# Side-chain replacements in a minibinder against a DUF5071 domain-containing protein

The target is a DUF5071 domain-containing protein from Gammaproteobacteria.

Target sequence: MKKQQSGCGSGSVKGFSTGSLYGIYTMRLVPVDKFDDEACENMMAASNEDLVPYIDDLLECLQDLNWPIAGPVSERLSTLGVELVKPVLDVLNSDDDVWKYWIVSHFLYQVEKEVFQLCRFKLNSIKLHPTKGEVEEEVHDVVCELLLARKTA

Starting minibinder: MVSEAEARRQARSIISEVAAEGSEEERRELEEDVIIEALAALIRRGYSRERLVEVVRAIYASR

In silico complex, binder last:
Amino acid sequence: MKKQQSGCGSGSVKGFSTGSLYGIYTMRLVPVDKFDDEACENMMAASNEDLVPYIDDLLECLQDLNWPIAGPVSERLSTLGVELVKPVLDVLNSDDDVWKYWIVSHFLYQVEKEVFQLCRFKLNSIKLHPTKGEVEEEVHDVVCELLLARKTA
Amino acid sequence: MVSEAEARRQARSIISEVAAEGSEEERRELEEDVIIEALAALIRRGYSRERLVEVVRAIYASR
């Protein structure tokens, strides 16, 4: 009897099975494309603790805010706490200036005060010493706007 | 519940631990009132020292 698909993943399995791992029952929490409403609904219903391992993947959904799911993903992800700081700083240190633009112009308005304040030093660095790409893709402009808008956080 | 003064002392301790290998200027930048205030608020909300040390390390590494 073979229900085992090679595509099921690594296979920690819950339940009884001779010579096998526990069965995997995994809610998909990361949309695979702009139409993946199922994963988006699962992500919105998941606990903050369950989302933490997927923060990097979920931030990638914000690389193009024209995706229908980008708004819901941004809103849900923004309620996480300090777990957001390192992933956000990684984006801000990347070469993807379009991604930085959306994180700064949308996502960072939504995060809690303490998360924003812990990212502020990097935003100030971009304000004072923008790269050429950050100027050309308007990341510098939106960083300056964000710093003024959230002056007291 | 930790007092505001104690939370600020703990926040400075966390920054000092992370900045131990950094220059004095880098340590001062991490000790900005804004960062200390944010860390103190998180300490009062019950975040563990270990978690906040990792956050400050990410900040330092991102400089």

All structures and binding changes described here are computed predictions, not laboratory measurements.

## Glu4Pro, Ser13Ala and Arg51Glu

Together, Glu4Pro, Ser13Ala and Arg51Glu are predicted to destabilize the complex, so the starting binder remains the template. Binder Arg51 packs against target Glu83, whereas glutamate finds no steady partner. The other replacements lie in helix 1 without lasting target contacts, and the individual effects cannot be separated.

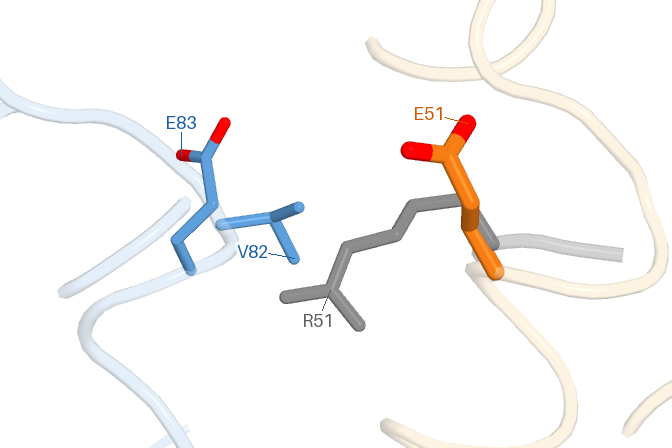
Arg51Glu beside target Val82 and Glu83, with the old side chain gray, the new one orange and target residues blue. Each close-up shows one of several predicted models, with close polar atoms joined by dashes; the description keeps to bonds found in a majority of the models.

## Arg63Glu

Arg63Glu is also predicted to destabilize the complex and is dropped. The binder's terminal arginine rests on target Phe121, which the shorter glutamate only grazes. A new contact between binder Val34 and target Arg120 apparently does not compensate.

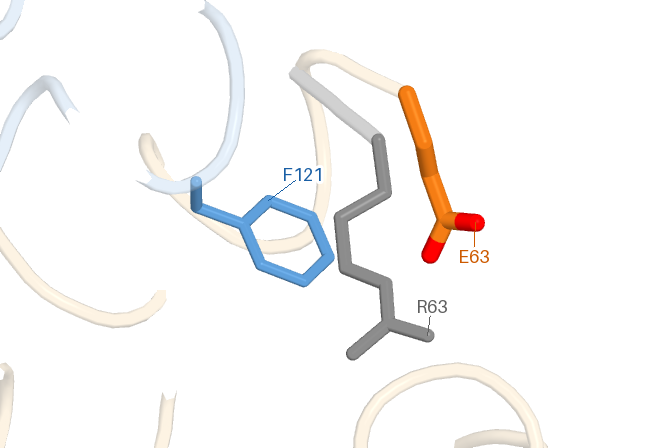
Arg63Glu beside target Phe121.

## Ala38Leu, Ala41His and Ile59Trp

Combining Ala38Leu, Ala41His and Ile59Trp is predicted to destabilize the complex severely, and the template stands. In helix 2, both alanines meet target Glu114, and Ala38 also meets Leu118. In helix 3, Ile59 contacts target Leu118 and Phe121. The variant cannot be placed reliably, possibly because larger side chains crowd this surface.

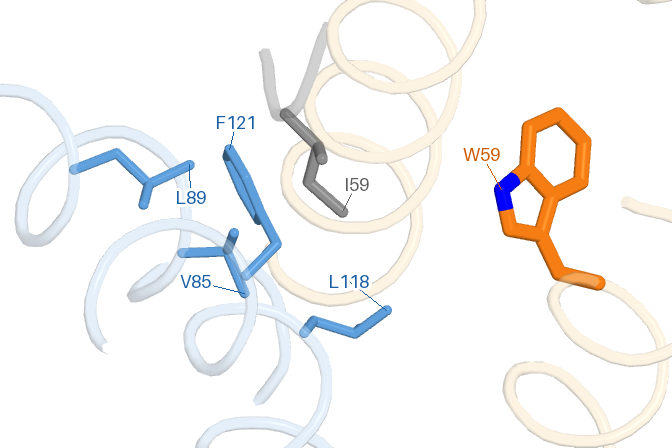
Ile59Trp, laid onto the template's pose, with target Val85, Leu89, Leu118 and Phe121.

## Arg51Tyr, Val53Leu and Val55Ala

The variant with Arg51Tyr, Val53Leu and Val55Ala, all in helix 3, is predicted to stabilize the complex and becomes the template. Tyr51 still packs against target Glu83, while position 53 stays off the interface. Ala55 keeps target Val85 but gives up Val82, which binder Leu52 now reaches. The helix may sit more comfortably, although no single replacement can be credited.

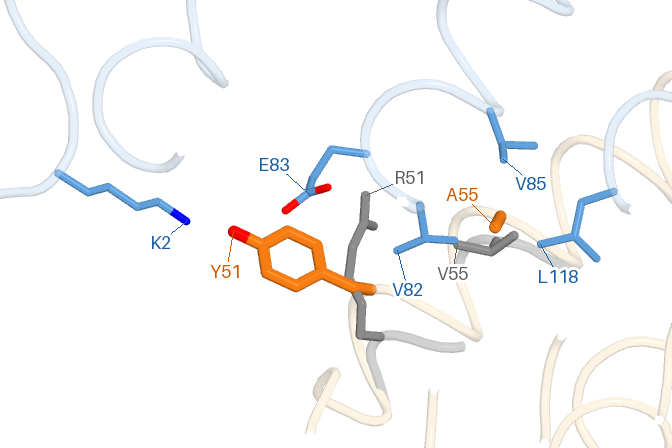
Val55Ala and Arg51Tyr with target Val82, Glu83, Val85 and Leu118.

## Glu24Phe

Glu24Phe is predicted to stabilize the complex and is carried forward. Neither residue at this loop position steadily touches the target, so the effect is probably indirect. Binder Glu31 gains a salt bridge to target Arg120 and a hydrogen bond to Asn124. Binder Val34 regains target Gln117, while binder Arg63 moves off target Phe121.

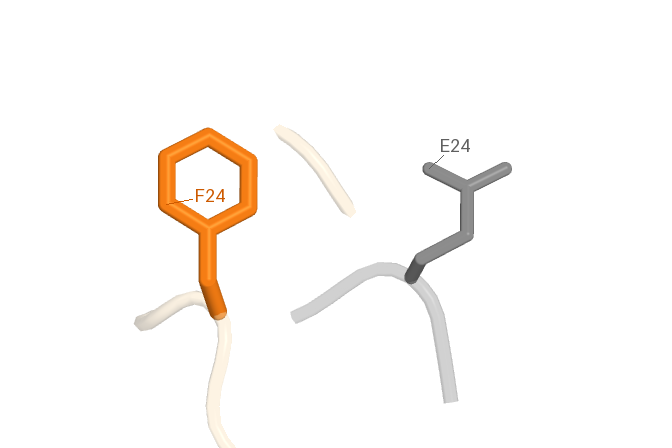
Glu24Phe, with the old binder laid onto the new pose and no target residue close enough to draw.

## Arg63Ile

Strong destabilization is predicted for Arg63Ile, which is discarded. Arginine now only brushes target Asn93, Lys122 and Ser125, whereas isoleucine packs on Phe121. However, the binder loses the Glu31 salt bridge to target Arg120 and the Ser62 hydrogen bond to target Asn93. Added nonpolar contact apparently cannot offset these neighboring losses.

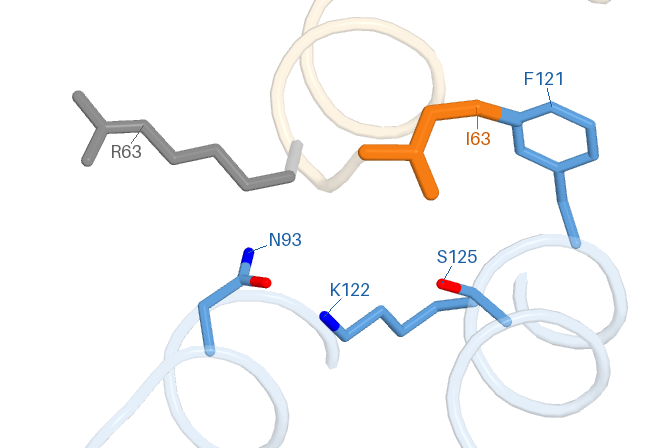
Arg63Ile with target Asn93, Phe121, Lys122 and Ser125.

## Tyr60Phe

With Tyr60Phe the complex is predicted to be more stable, and this variant becomes the template. The replacement removes a hydroxyl from a helix 3 residue with no steady target contact. Binder Glu31 and Ser62 gain packing on target Phe121 and Leu89, respectively, but other contacts lapse, so the interface does not clearly explain the gain.

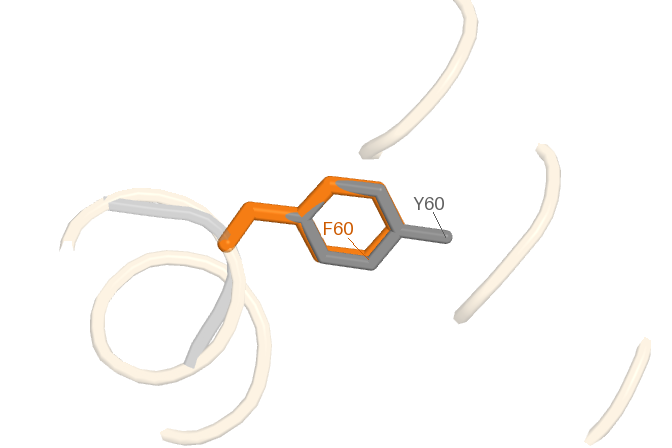
Tyr60Phe, with no target residue close enough to draw.

## Ile35Leu

Ile35Leu is predicted to destabilize the complex markedly and is not kept. This helix 2 side chain shifts from target Leu118 to Phe121, and nearby binder Ala38 loses target Glu114 and Gln117. Since the two residues are isomers, shape probably matters more here than hydrophobicity.

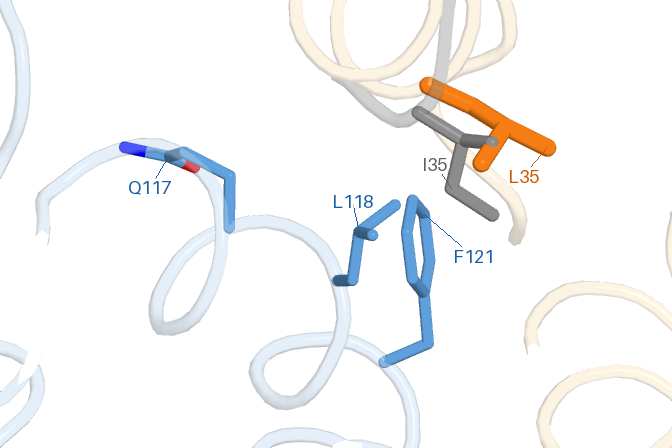
Ile35Leu with target Gln117, Leu118 and Phe121.

## Tyr47Arg

Tyr47Arg leaves predicted stability essentially unchanged, and the template is retained. In the loop between helices 2 and 3, tyrosine covers target Val82, whereas arginine merely skims Glu112. Restored hydrogen bonding between binder Glu31 and target Asn124 may help offset the lost packing.

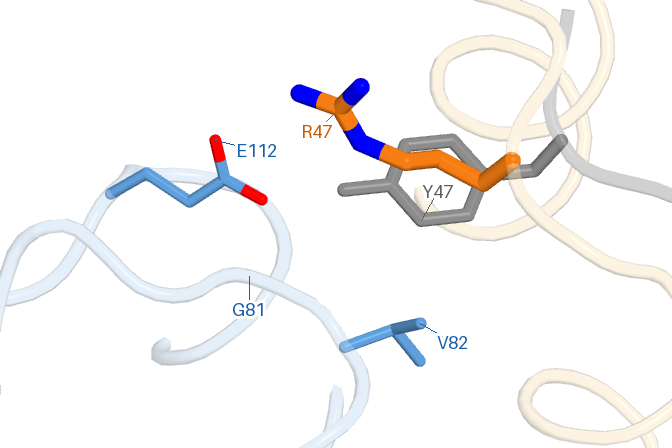
Tyr47Arg with target Gly81, Val82 and Glu112.

## Glu29Asp, Tyr51Arg and Ala58Glu

Glu29Asp, Tyr51Arg and Ala58Glu are jointly predicted to stabilize the complex, and all enter the template. Position 51 trades packing on target Val82 and Glu83 for a salt bridge with Glu83. Glu58, like alanine, lies against target Lys86, a suitable charge partner, but also approaches the like-charged Asp90. Loop position 29 stays marginal to target Phe121. Better charge pairing is plausible, though no contribution is isolated.

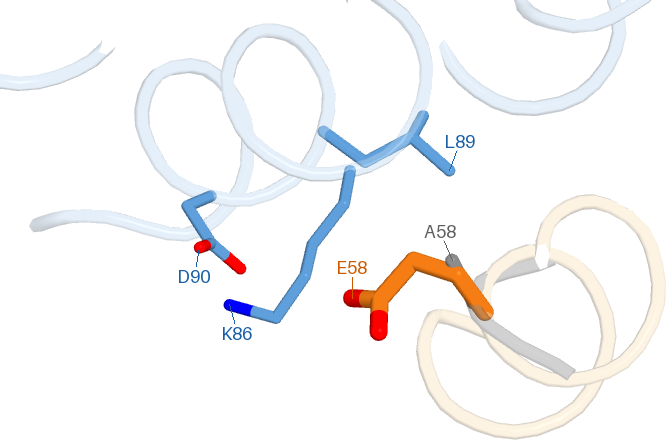
Ala58Glu with target Lys86, Leu89 and Asp90.

## Tyr47Val, Arg51Glu and Ile59Leu

A large destabilization is predicted when Tyr47Val, Arg51Glu and Ile59Leu are combined, so the template stays. The original residues cover target Val82, pair with Glu83, and pack against Leu118 and Phe121, respectively. With all of them altered, no dependable binding pose emerges, and the responsible replacement is unknown.

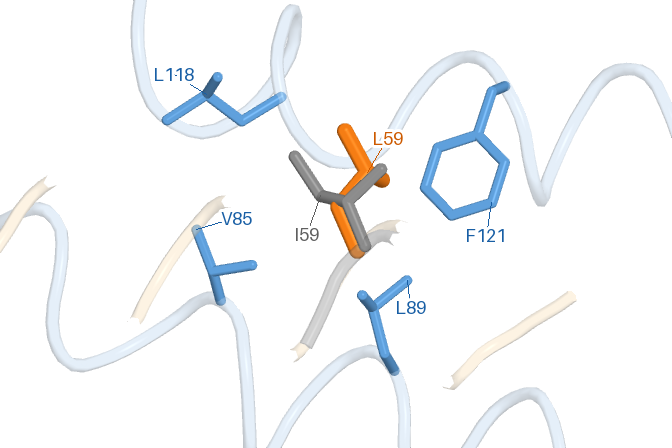
Ile59Leu, laid onto the template's pose, with target Val85, Leu89, Leu118 and Phe121.

## Leu30Ile, Glu31Ala and Glu37Arg

The set Leu30Ile, Glu31Ala and Glu37Arg is predicted to destabilize the complex greatly and is rejected. Ile30 preserves packing on target Phe121. Ala31, however, forfeits the links to target Arg120 and Asn124, and Arg37 loses the salt bridge to target Lys113. Removing acids that face basic target residues is a likely cause.

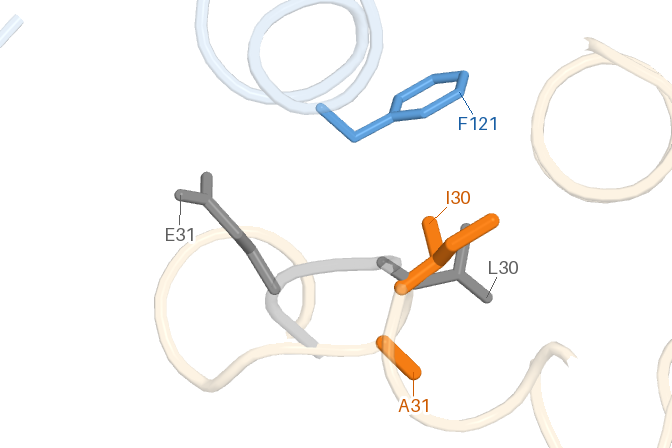
Glu31Ala and Leu30Ile near target Phe121, with the old binder laid onto the new pose.

## Ile35Tyr

Ile35Tyr is predicted to destabilize the complex and is left out. Isoleucine lightly touches target Gln117 and Leu118, while tyrosine packs on Leu118 and Phe121. Binder Glu31 and Ser62 lose their packing on target Arg120 and Leu89, respectively, suggesting that the ring gains contact at the expense of the surrounding fit.

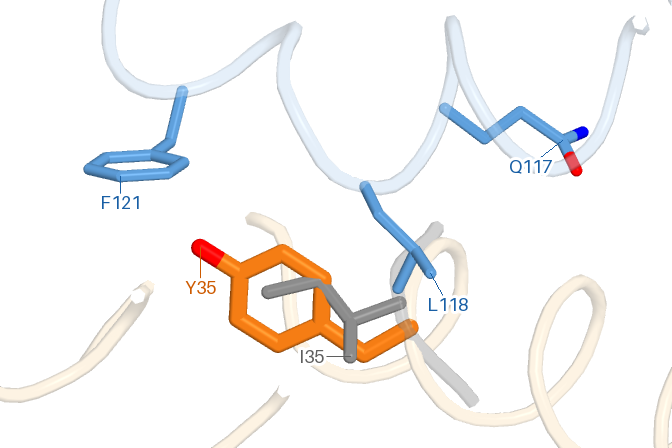
Ile35Tyr with target Gln117, Leu118 and Phe121.

## Glu31Ile, Leu39Met and Ala55Phe

Introducing Glu31Ile, Leu39Met and Ala55Phe is predicted to destabilize the complex sharply, and none is adopted. Ile31 packs on target Phe121 but cannot make glutamate's polar bonds to Arg120 and Asn124. Met39 loosens contact with target Leu118, while Phe55 reaches Val82. The result again suggests a need for Glu31, without isolating it.

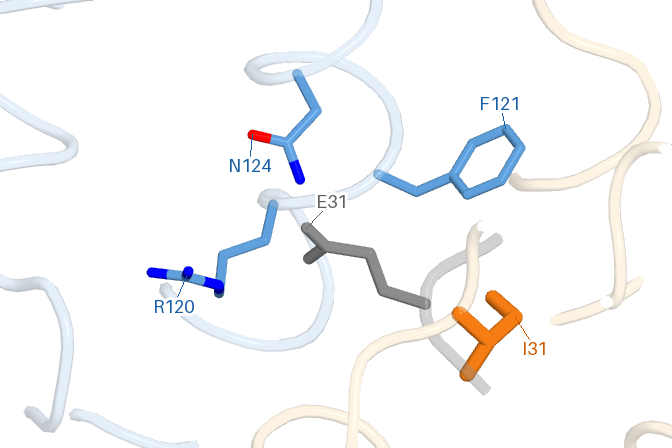
Glu31Ile with target Arg120, Phe121 and Asn124.

## Ala38Asn

The prediction for Ala38Asn is a less stable complex, so alanine stays. Alanine fits against target Glu114, Gln117 and Leu118, whereas asparagine loses Leu118. A larger, polar side chain seems poorly suited to this close approach of helix 2.

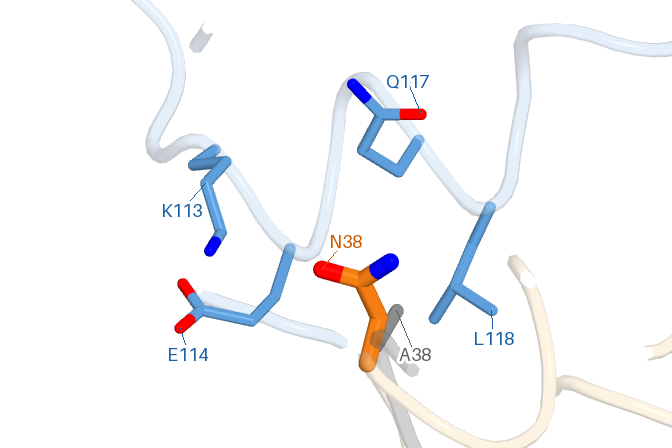
Ala38Asn with target Lys113, Glu114, Gln117 and Leu118.

## Val34Ala

Val34Ala has little predicted effect on stability and is not carried forward. Shortening this helix 2 residue reduces packing on target Gln117, but binder Glu37 gains a hydrogen bond to that glutamine, perhaps balancing the loss.

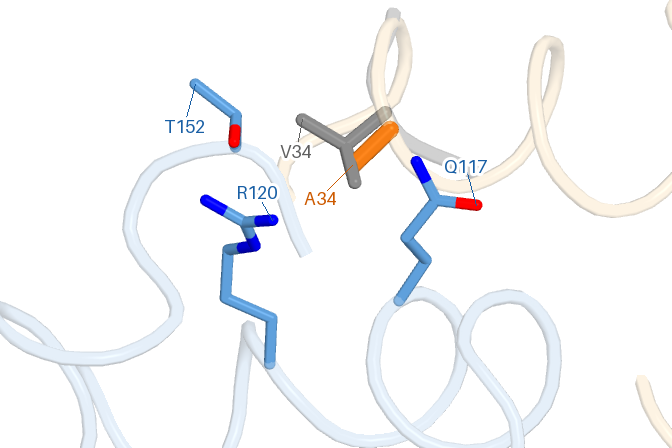
Val34Ala with target Gln117 and Arg120.

## Ile35Leu in the current template

Ile35Leu is again predicted to destabilize the complex strongly and is set aside. Both residues only graze target Leu118, and binder Glu31 loses packing on target Arg120. These modest changes do not explain so large an effect. Isoleucine's branching near the backbone may help position helix 2.

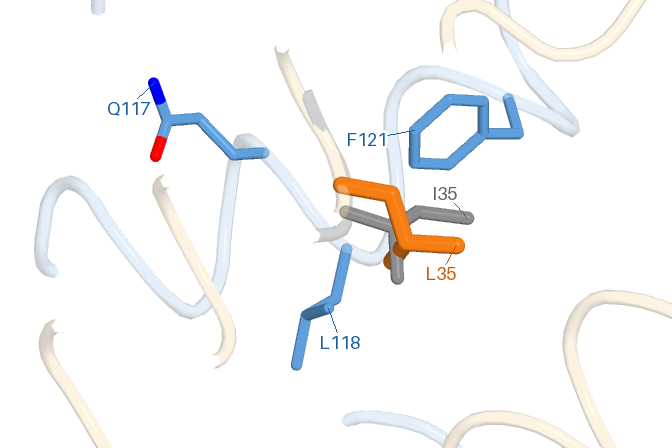
Ile35Leu with target Gln117, Leu118 and Phe121.

## Ala55Ile

Ala55Ile is predicted to be roughly neutral, leaving the template unchanged. Alanine scarcely reaches target Val82 and Val85, while isoleucine packs against Val82. This helix 3 position appears to have room for a larger nonpolar group without benefiting from it.

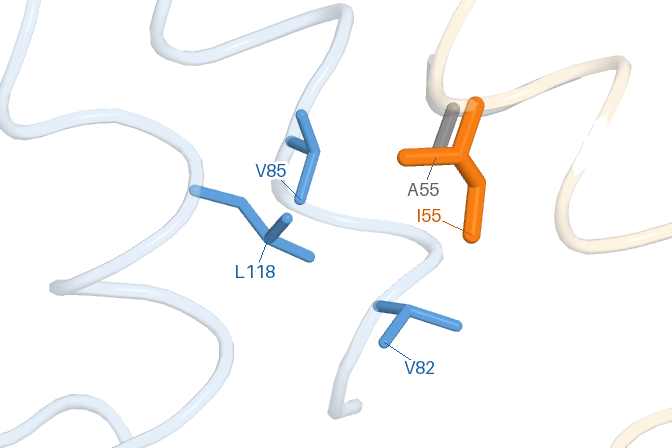
Ala55Ile with target Val82, Val85 and Leu118.

## Arg51Glu

Alone, Arg51Glu neither stabilizes nor destabilizes the predicted complex appreciably, and arginine is retained. The salt bridge to target Glu83 disappears, and glutamate only brushes Val82. The bridge thus seems dispensable, suggesting that the earlier losses involving Arg51Glu depended on the accompanying replacements or the template.

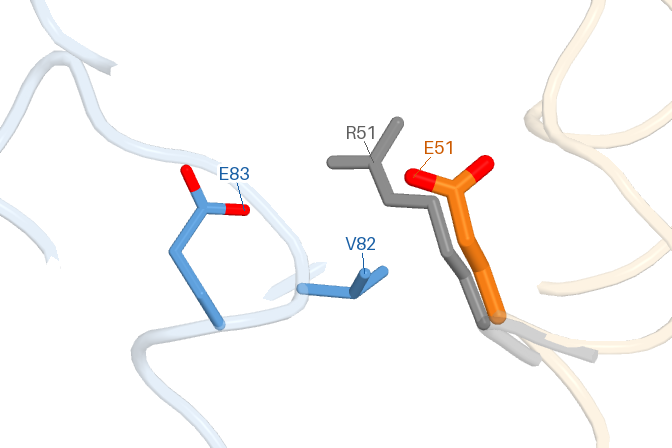
Arg51Glu with target Val82 and Glu83.

## Final design and target preferences

The best design is the last template, which has a confidently modelled interface and is predicted to form a much more stable complex than the starting binder. It carries Glu24Phe, Glu29Asp, Val53Leu, Val55Ala, Ala58Glu and Tyr60Phe, with position 51 restored to arginine.

Final minibinder: MVSEAEARRQARSIISEVAAEGSFEERRDLEEDVIIEALAALIRRGYSRERLLEAVREIFASR

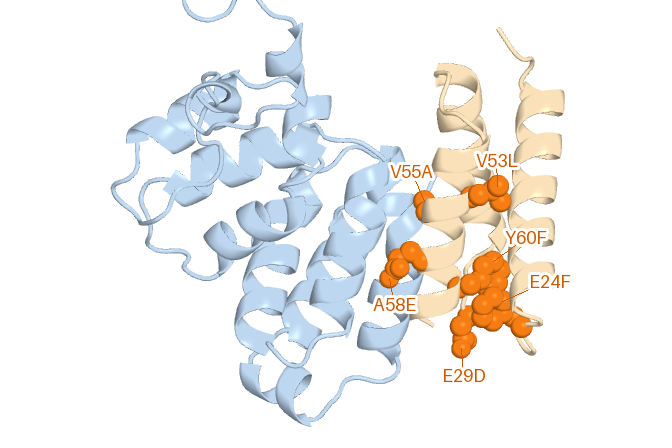
The final complex, with the target pale blue, the binder pale orange and side chains that differ from the start as orange spheres.

The predictions favor compact nonpolar side chains over target Leu118 and Phe121, supplied by binder Leu30, Ile35, Ala38, Leu39 and Ile59. Single replacements support isoleucine at 35 and alanine at 38, while evidence for the others comes from contacts and combined changes.

Around this core, the favored design pairs binder Glu31 with target Arg120 and Asn124, Glu37 with target Lys113, Ser62 with target Asn93, and Arg45 with target Glu112 and Glu114. The Arg45 and Ser62 positions were never varied. Arginine is preferred at 63, and phenylalanine at 24 and 60 appears to help indirectly. Binder positions 34, 47, 51 and 55 tolerate the single replacements tried.

The predictions argue against leucine or tyrosine at binder position 35, asparagine at 38, and glutamate or isoleucine at 63. Less certainly, they also disfavor removing the acids at 31 and 37 or enlarging 38, 41 and 59 together.